Nanobody recognition of an acidic, aromatic surface on a SUKH-1 protein

A surface that mixes exposed aromatic rings with carboxylates poses a chemical problem: a binder must cover the nonpolar groups without stripping water from charges it cannot pair. Such a site lies across helices and loops of this target, an SMI1/KNR4 family (SUKH-1) protein from Actinomycetes. All structures and outcomes here are computed, and none rests on a binding measurement.

The target sequence is: MSGASEEWAGLRERVTGLEKPLTPGELAELEGQIGVRLPEEYRRFLLLVGAGGAGPAYGVFPVRRGEDGRWAWHGDGADLTDLGRLAEPFPTTRATAAELAAMAADCPEEEDFEDIEEFDAAFEAWDERWQPLLWGEDRTVGALCLCHLGCALRQWLVVSGPAAGQIWDDERVDDLDLRPATGPDGTPLTFATWYDAWLRESARVK

The starting nanobody is: QVQLVESGGGLVQAEGSLRLSCLVSGDYFSRYLMGWYRQAPGKQREFVARIQFINIKSYADSVRGRFTISKDNSKKTLYLQMGSLQPEDTAVYYCRLLRGDSYWGQGTQVTVSS

Here is the predicted structure of the unmutated complex.
Amino acid sequence: MSGASEEWAGLRERVTGLEKPLTPGELAELEGQIGVRLPEEYRRFLLLVGAGGAGPAYGVFPVRRGEDGRWAWHGDGADLTDLGRLAEPFPTTRATAAELAAMAADCPEEEDFEDIEEFDAAFEAWDERWQPLLWGEDRTVGALCLCHLGCALRQWLVVSGPAAGQIWDDERVDDLDLRPATGPDGTPLTFATWYDAWLRESARVK
Amino acid sequence: QVQLVESGGGLVQAEGSLRLSCLVSGDYFSRYLMGWYRQAPGKQREFVARIQFINIKSYADSVRGRFTISKDNSKKTLYLQMGSLQPEDTAVYYCRLLRGDSYWGQGTQVTVSS
Repeated sequence: MSGASEEWAGLRERVTGLEKPLTPGELAELEGQIGVRLPEEYRRFLLLVGAGGAGPAYGVFPVRRGEDGRWAWHGDGADLTDLGRLAEPFPTTRATAAELAAMAADCPEEEDFEDIEEFDAAFEAWDERWQPLLWGEDRTVGALCLCHLGCALRQWLVVSGPAAGQIWDDERVDDLDLRPATGPDGTPLTFATWYDAWLRESARVK
Repeated sequence: QVQLVESGGGLVQAEGSLRLSCLVSGDYFSRYLMGWYRQAPGKQREFVARIQFINIKSYADSVRGRFTISKDNSKKTLYLQMGSLQPEDTAVYYCRLLRGDSYWGQGTQVTVSS
């Protein structure tokens, strides 16, 4: 954590497209609403940098207070977050490669059926067993979806559990389970190191 | 809502080749079981080829070795490369996506002359 919040002190002057930062009172309101304390690096981002906006890919999903007085995240995938279950520990045990391969190999074959409707029924029954392995609602509890990378690839900030503060890649649309996002040395990224990596890449491309 | 647009059909001589394309609108393109079916005049619609997630490919016996299915996730496009075409391959070819709901394209005509 050393240096991240100090590096960000002048960031609003250098980066366009940031949302207004939250006040400490607004952050307290938000945390009261969701029933958890957010990871420290993300709290600092919200207070010092902005409540979303400029960031990797299509940016960090903004969090805003609506006309009804309730806080919500906004972005393509923000609705994937289960706000009522943020306090539950994010599961880090994932389906094994063998489990996924066996289920995929068991997928019905079209030519084994006399008509399309019979195949469709068999495929639907198989798919009901397949979907929970990657897409079950319990698999993303304790995390916030904060970023869309395009083509339904997303990134999550873990809020609760042993991986709290880490950024995880969500490539389930390509049939890869959730995994920690890592830096060039294979070290899991936290919110600050994830955002700082984007800042360095953006400066290099300039 | 998902929509499918096929293209690439036409008239071709026996032993010729065609490549069909199916452009998919909507998110989650790669989550579907994707495939091609065809319907010849007077016959029931029949399976041609499919590609699963993780790129497992399957073919009807009648086209194995002659047709190749592929996809490009970044272009949201499903392809069918058809080679060594015969008059028996004449049909309307339909792109299909299946995942809970079933989606079909409008079809593209392939006519193989002898």

Numbering is sequential along each chain and follows no antibody scheme. Mutated residues belong to the binder, and the partners they contact belong to the target. Each candidate is built on the running best, initially the starting nanobody.

The first candidate combines Tyr32Asn in CDR1 with Phe53Val and Ile54Leu in CDR2. Tyr32 has no steady partner, Phe53 rests against Trp126, Trp130 and Asp175, and Ile54 touches Asp175. The prediction is greatly enhanced binding. Val53 keeps both tryptophans and adds Ala104, while Leu54 reaches Leu100, Ala101, Ala104 and Trp130 and hydrogen bonds to Asp175 through its backbone. Asn32 remains unengaged. Elsewhere, binder Arg99 gains a salt bridge to Asp127 and binder Ser30 loses its hydrogen bond to Val173. The aliphatic pair probably fits the nonpolar patch better, although no mutation is isolated. All three are carried forward.

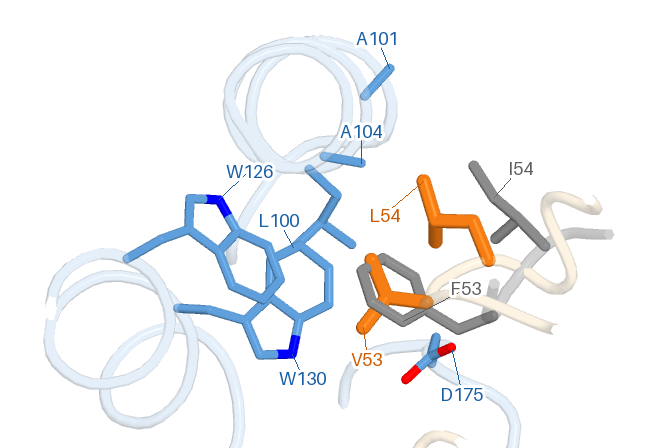
Ile54Leu and Phe53Val near Leu100, Ala104, Trp126 and Trp130, with old side chains gray, new ones orange and target residues blue. Here and below, any dashes link polar atoms that lie close in one sampled model; some don't hold up in repeat predictions, and the text doesn't count them.

Leu33Ile in CDR1 and Leu98Val in CDR3 alter two leucines that lie against Phe123. The computed consequence for complex formation is a large loss. No reliable pose emerges, so new contacts cannot be assigned. Reshaping both leucines together may spoil their fit around the ring.

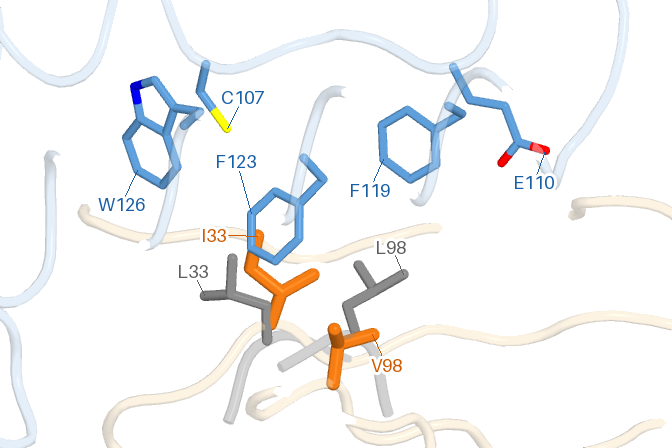
Leu33Ile and Leu98Val near target Phe119 and Phe123.

Arg31Ala, Val53Pro and Arg99Gln come next. Arg31 hydrogen bonds to Gln131 and touches Trp135, Val53 meets Ala104 and both tryptophans, and Arg99 contacts Asp127 and Gln131. Affinity is estimated to be far below that of the running best. Ala31 and Gln99 have no steady partners, and Pro53 keeps the tryptophans but loses Ala104, although binder Asn32 gains a hydrogen bond to Asp127. Proline may distort CDR2, but its effect cannot be separated from that of removing the arginines.

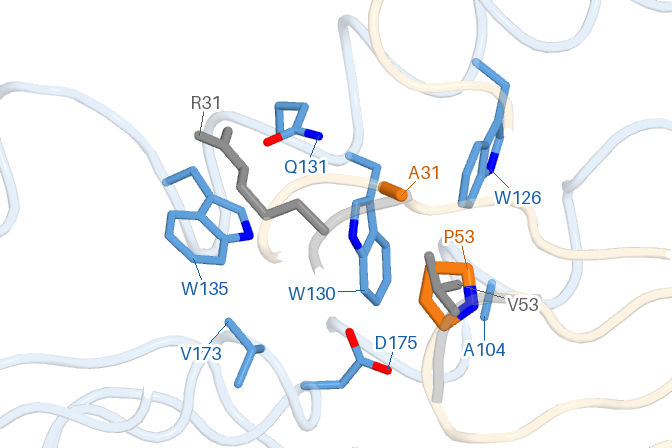
Val53Pro and Arg31Ala near target Trp126, Trp130, Gln131 and Trp135.

Leu54Ile, Ile56Leu and Tyr59Phe all fall in CDR2. Leu54 occupies the patch around Leu100 and Trp130, whereas Ile56 only grazes Ala104 and Tyr59 grazes Glu111. Predicted binding drops steeply, and the complex has no dependable geometry. Isoleucine branches closer to the backbone than leucine and may cover the patch less well.

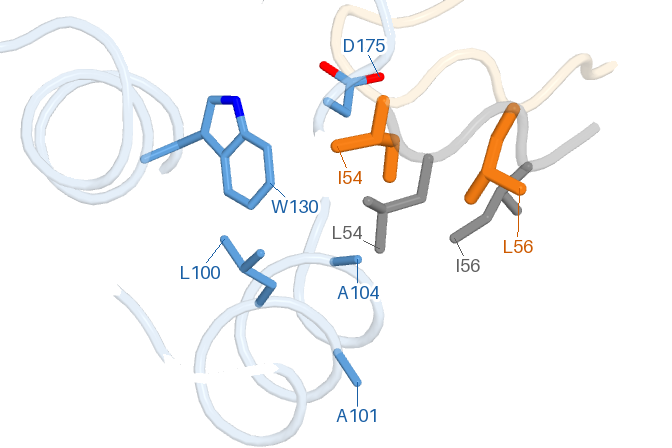
Leu54Ile and Ile56Leu near target Leu100, Ala104 and Trp130.

Leu54Arg and Arg99Tyr replace that same leucine and the arginine paired with Asp127. In modelled binding, this is a long step backward, with no credible pose. A charged group would plausibly be costly to bury among the leucine's mostly nonpolar neighbours, even with Asp175 nearby.

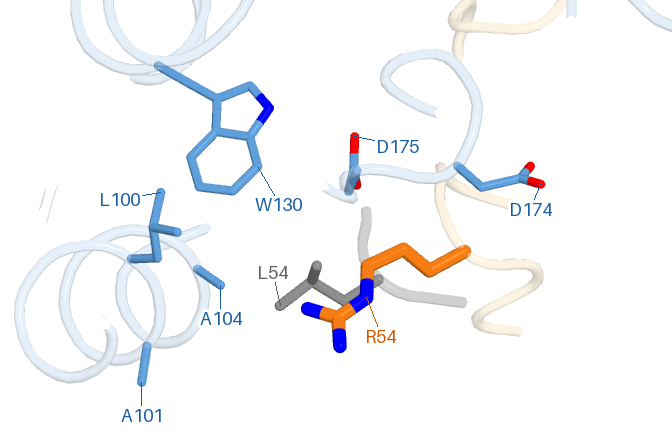
Leu54Arg near target Leu100, Trp130 and Asp175.

Another candidate joins Leu54Ile to Asn55Gly and Ser58Gln. Beside the well-packed Leu54, Asn55 brushes Asp175 and Ser58 brushes Glu109. The prediction is sharply reduced binding, and the binder cannot be placed with confidence. The recurrence of Leu54Ile casts suspicion on it, though glycine could also loosen the loop.

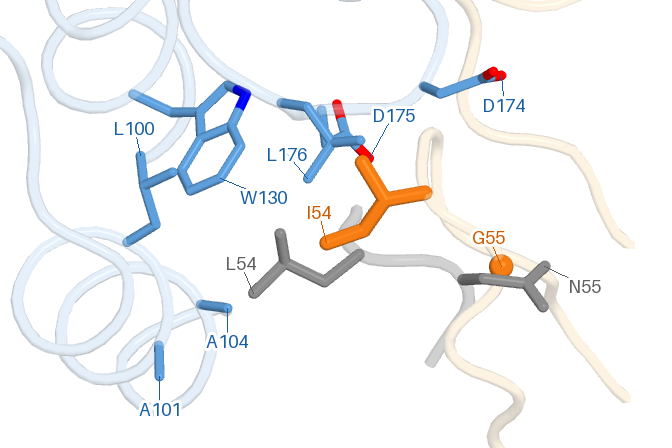
Leu54Ile and Asn55Gly laid onto the earlier design's pose, near target Trp130, Asp174 and Asp175.

Leu54Ile then accompanies Arg96Asn and Leu98Gly in CDR3, where Arg96 forms a salt bridge with Asp120 and Leu98 covers Phe123. The expected consequence for the complex is a heavy loss, again without a trustworthy pose. Asparagine carries no charge and glycine has no side chain, so several interactions probably weaken together.

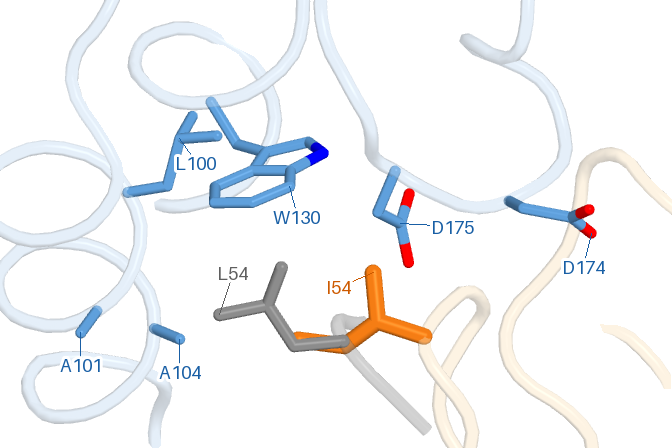
Leu54Ile laid onto the earlier design's pose, near target Leu100, Ala104 and Trp130.

Arg50Met, Tyr59Leu and Arg99Ser follow. Arg50, in CDR2, hydrogen bonds to the Pro108 backbone and pairs with Glu109 and Glu110; Tyr59 skims Glu111, and Arg99 pairs with Asp127. Estimated affinity is much lower than that of the running best, and no pose is convincing. Methionine offers length without charge, which probably leaves the acidic loop uncompensated.

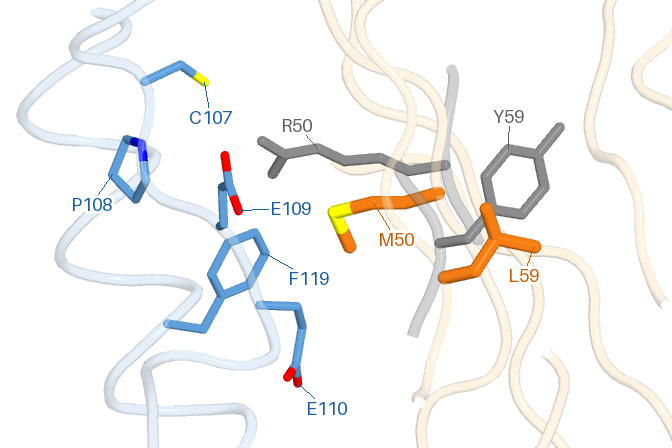
Arg50Met and Tyr59Leu near target Pro108, Glu109 and Glu110.

Arg31Ala is next paired with Gln52Ile in CDR2. Arg31 contacts Gln131 and Trp135, and Gln52 lies against Cys107. Predicted binding rises. Ala31 makes no steady contact, while Ile52 retains Cys107, whose nonpolar side chain plausibly suits it better than an amide. Binder Asn32 gains a hydrogen bond to Asp127 and binder Leu98 adds Asp120. Meanwhile the binder gives up Arg99's salt bridge, Ser30's contact with Val173 and Leu54's with Ala101. Neither arginine's interaction therefore appears essential. Both mutations enter the running best, with their separate contributions unresolved.

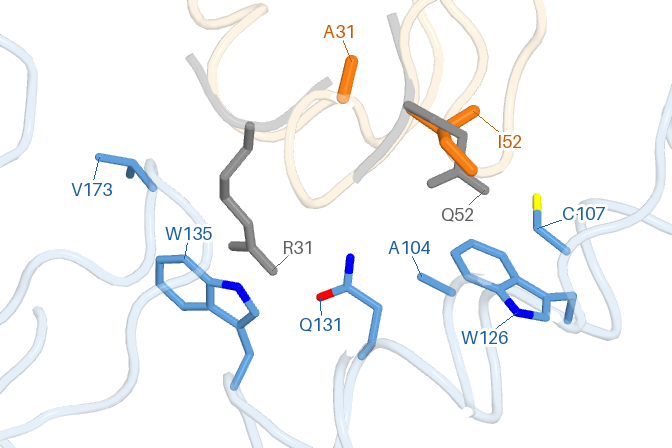
Gln52Ile and Arg31Ala near target Cys107, Gln131 and Trp135.

Arg50Gln, Ile52Val and Arg96Leu alter the partners of Glu110, Cys107 and Asp120, respectively. For predicted binding, this is a major step backward, leaving no reliable pose. Removing two salt bridges to so acidic a surface is a likely cause.

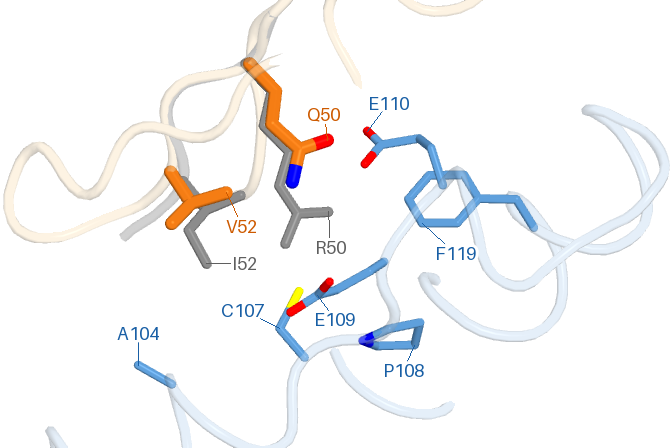
Arg50Gln and Ile52Val laid onto the earlier design's pose, near target Cys107, Glu109 and Glu110.

Val53Pro, Asn55Asp and Ile56Phe remodel CDR2. Val53 contacts Ala104, Trp126, Trp130 and Asp175, while Asn55 and Ile56 lightly touch Asp175 and Ala104, respectively. The prediction is greatly reduced binding. Pro53 now meets Leu134, Phe56 takes up Ala101, Ala104 and Trp130, and binder Ile52 reaches Phe123 and Trp126. Asp55 sits marginally against the like-charged Asp175. The loop seems to have shifted, and its new contacts apparently do not replace the original fit.

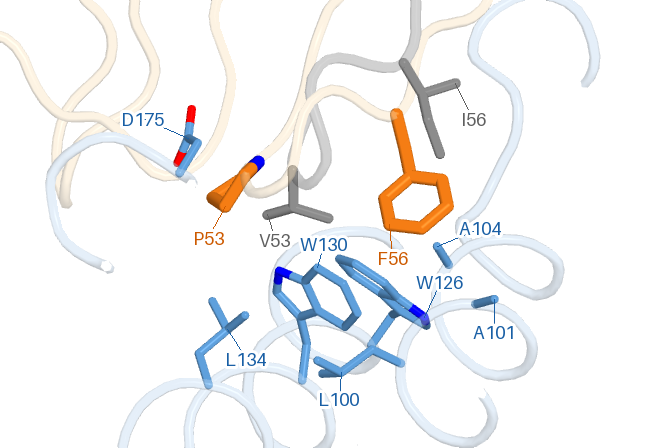
Val53Pro and Ile56Phe near target Ala104, Trp130 and Leu134.

Ile52Val and Val53Phe change the residue on Cys107 and its neighbour on the tryptophans. The computed effect on complex formation is a large loss. Val52 moves to Phe123 and Trp126, and Phe53 keeps only Trp130. Binder Ile56 gains packing, including on Cys107, but binder Leu54 leaves Leu100 and Trp130. The bulky ring may push the leucine out of its patch.

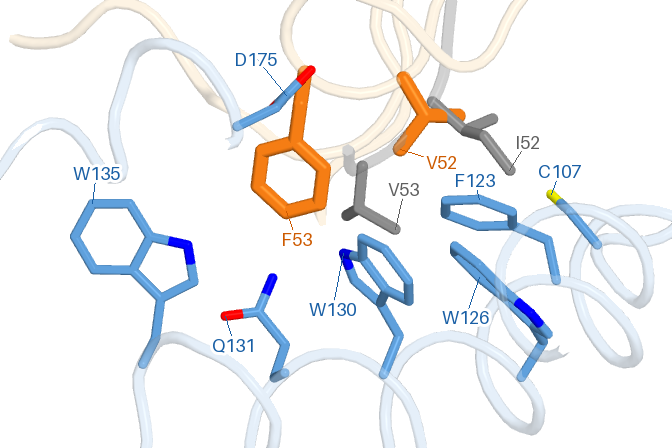
Val53Phe and Ile52Val near target Phe123, Trp126 and Trp130, with the old binder laid onto the new pose.

Leu54Trp, Arg96Asn and Leu98Arg replace the leucine on Leu100 and Trp130, the arginine paired with Asp120, and the leucine on Phe119, Asp120 and Phe123. Affinity is estimated to fall far below that of the running best, with no well-defined pose. Tryptophan may be too large for its site, and moving the positive charge to position 98 evidently does not rescue the combination.

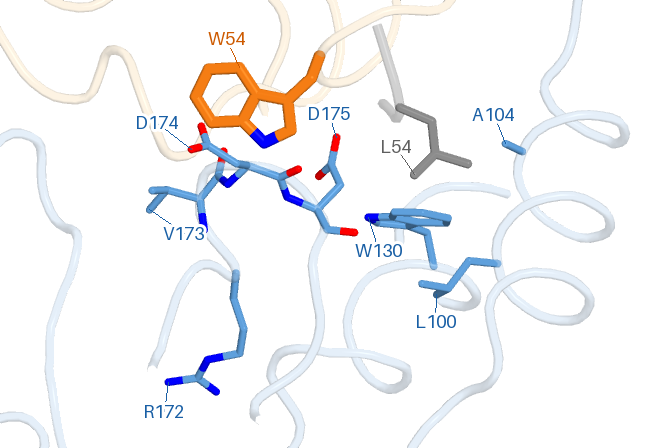
Leu54Trp laid onto the earlier design's pose, near target Leu100, Trp130 and Asp175.

Ser30Val in CDR1 comes with Leu98Ile and Gly100Asp in CDR3. Ser30 has no steady partner, Leu98 spans Phe119, Asp120 and Phe123, and Gly100 grazes Glu124. Predicted binding stays about level. Val30 picks up Val173 and binder Tyr28 meets Ala152, while Ile98 keeps only Phe123 and Asp100 makes no steady contact. Small gains and losses may cancel, and the running best is unchanged.

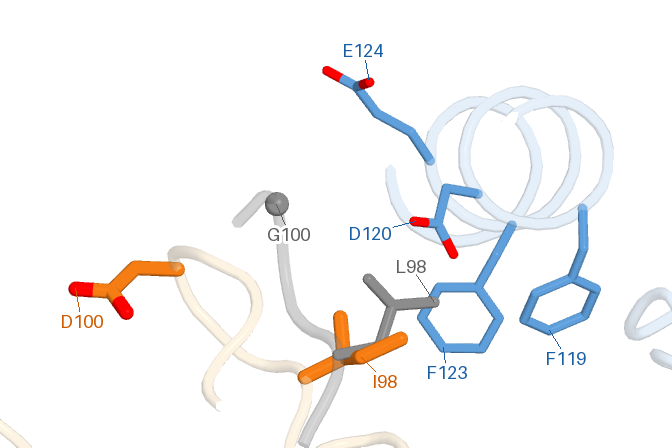
Leu98Ile and Gly100Asp near target Phe119, Asp120, Phe123 and Glu124.

Arg50Pro, Ile56Phe and Leu98Phe affect the arginine holding the Pro108 to Glu110 loop, the isoleucine beside Ala104 and the leucine on Phe119 and Phe123. Modelled binding takes a large step backward. The binder adopts a different pose, in which Pro50 and Phe56 lack steady partners and Phe98 lies against Asp120 and Glu124. Proline cannot supply arginine's charge or hydrogen bonds and may also disturb the strand.

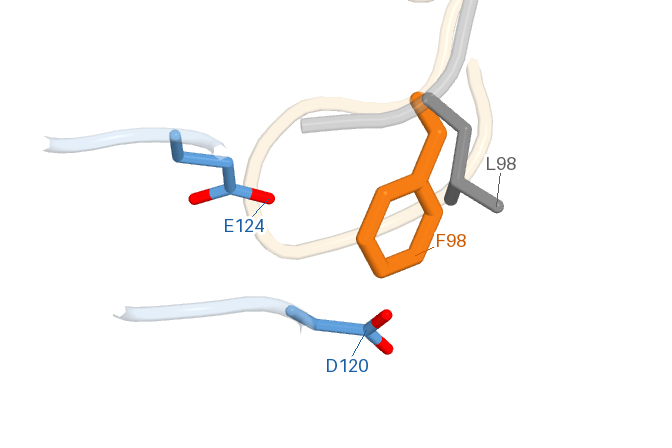
Leu98Phe near target Asp120 and Glu124, with the old binder laid onto the new pose.

Ile52Gly and Arg99Tyr replace the isoleucine on Cys107 and an arginine that now has no steady partner. The prediction is much weaker binding. Neither new residue engages the target. Lost packing and added flexibility at position 52 are the likelier explanation, though the tyrosine may contribute.

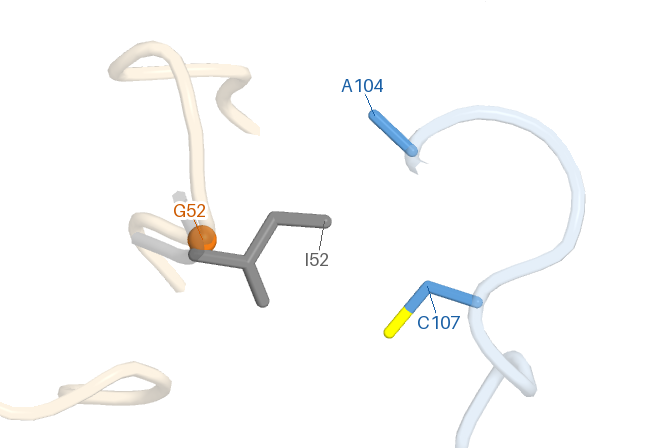
Ile52Gly near target Ala104 and Cys107.

The best design overall carries Arg31Ala, Tyr32Asn, Gln52Ile, Phe53Val and Ile54Leu. Its interface is modelled with confidence, and it is predicted to bind far better than the starting nanobody.

Its sequence is: QVQLVESGGGLVQAEGSLRLSCLVSGDYFSANLMGWYRQAPGKQREFVARIIVLNIKSYADSVRGRFTISKDNSKKTLYLQMGSLQPEDTAVYYCRLLRGDSYWGQGTQVTVSS

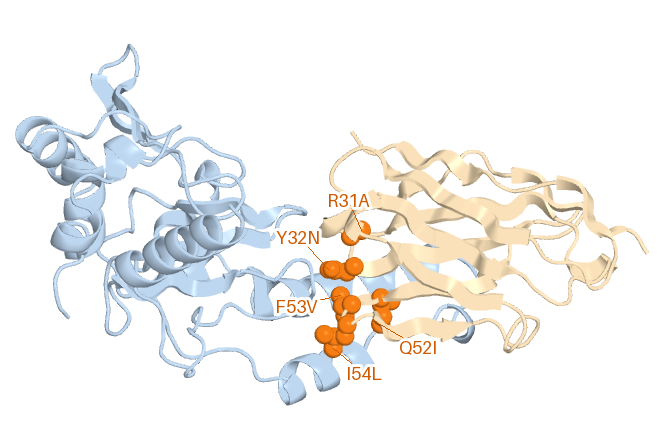
The whole final complex, with the target pale blue, the binder pale orange and side chains that differ from the start as orange spheres.

The predictions favor an aliphatic CDR2 on this target: isoleucine at binder position 52 against Cys107, compact valine at 53 against Trp126 and Trp130, and leucine at 54 reaching Leu100 and Ala104. They also favor leucines at 33 and 98 over Phe119 and Phe123, with isoleucine at 98 tolerated in one combination. Arginines at 50 and 96 answer Glu110 and Asp120, whereas the contacts of those at 31 and 99 appear dispensable. Binder Asn32 and Asn73 hydrogen bond to Asp127 and Asp174, and the framework's Tyr37, Arg45 and Trp104, never varied here, cover Ile116. The changes to avoid are glycine at 52, proline or phenylalanine at 53, isoleucine, arginine or tryptophan at 54, and loss of charge at 50 or 96. Because every candidate combines mutations, these preferences remain inferences from the patterns across them.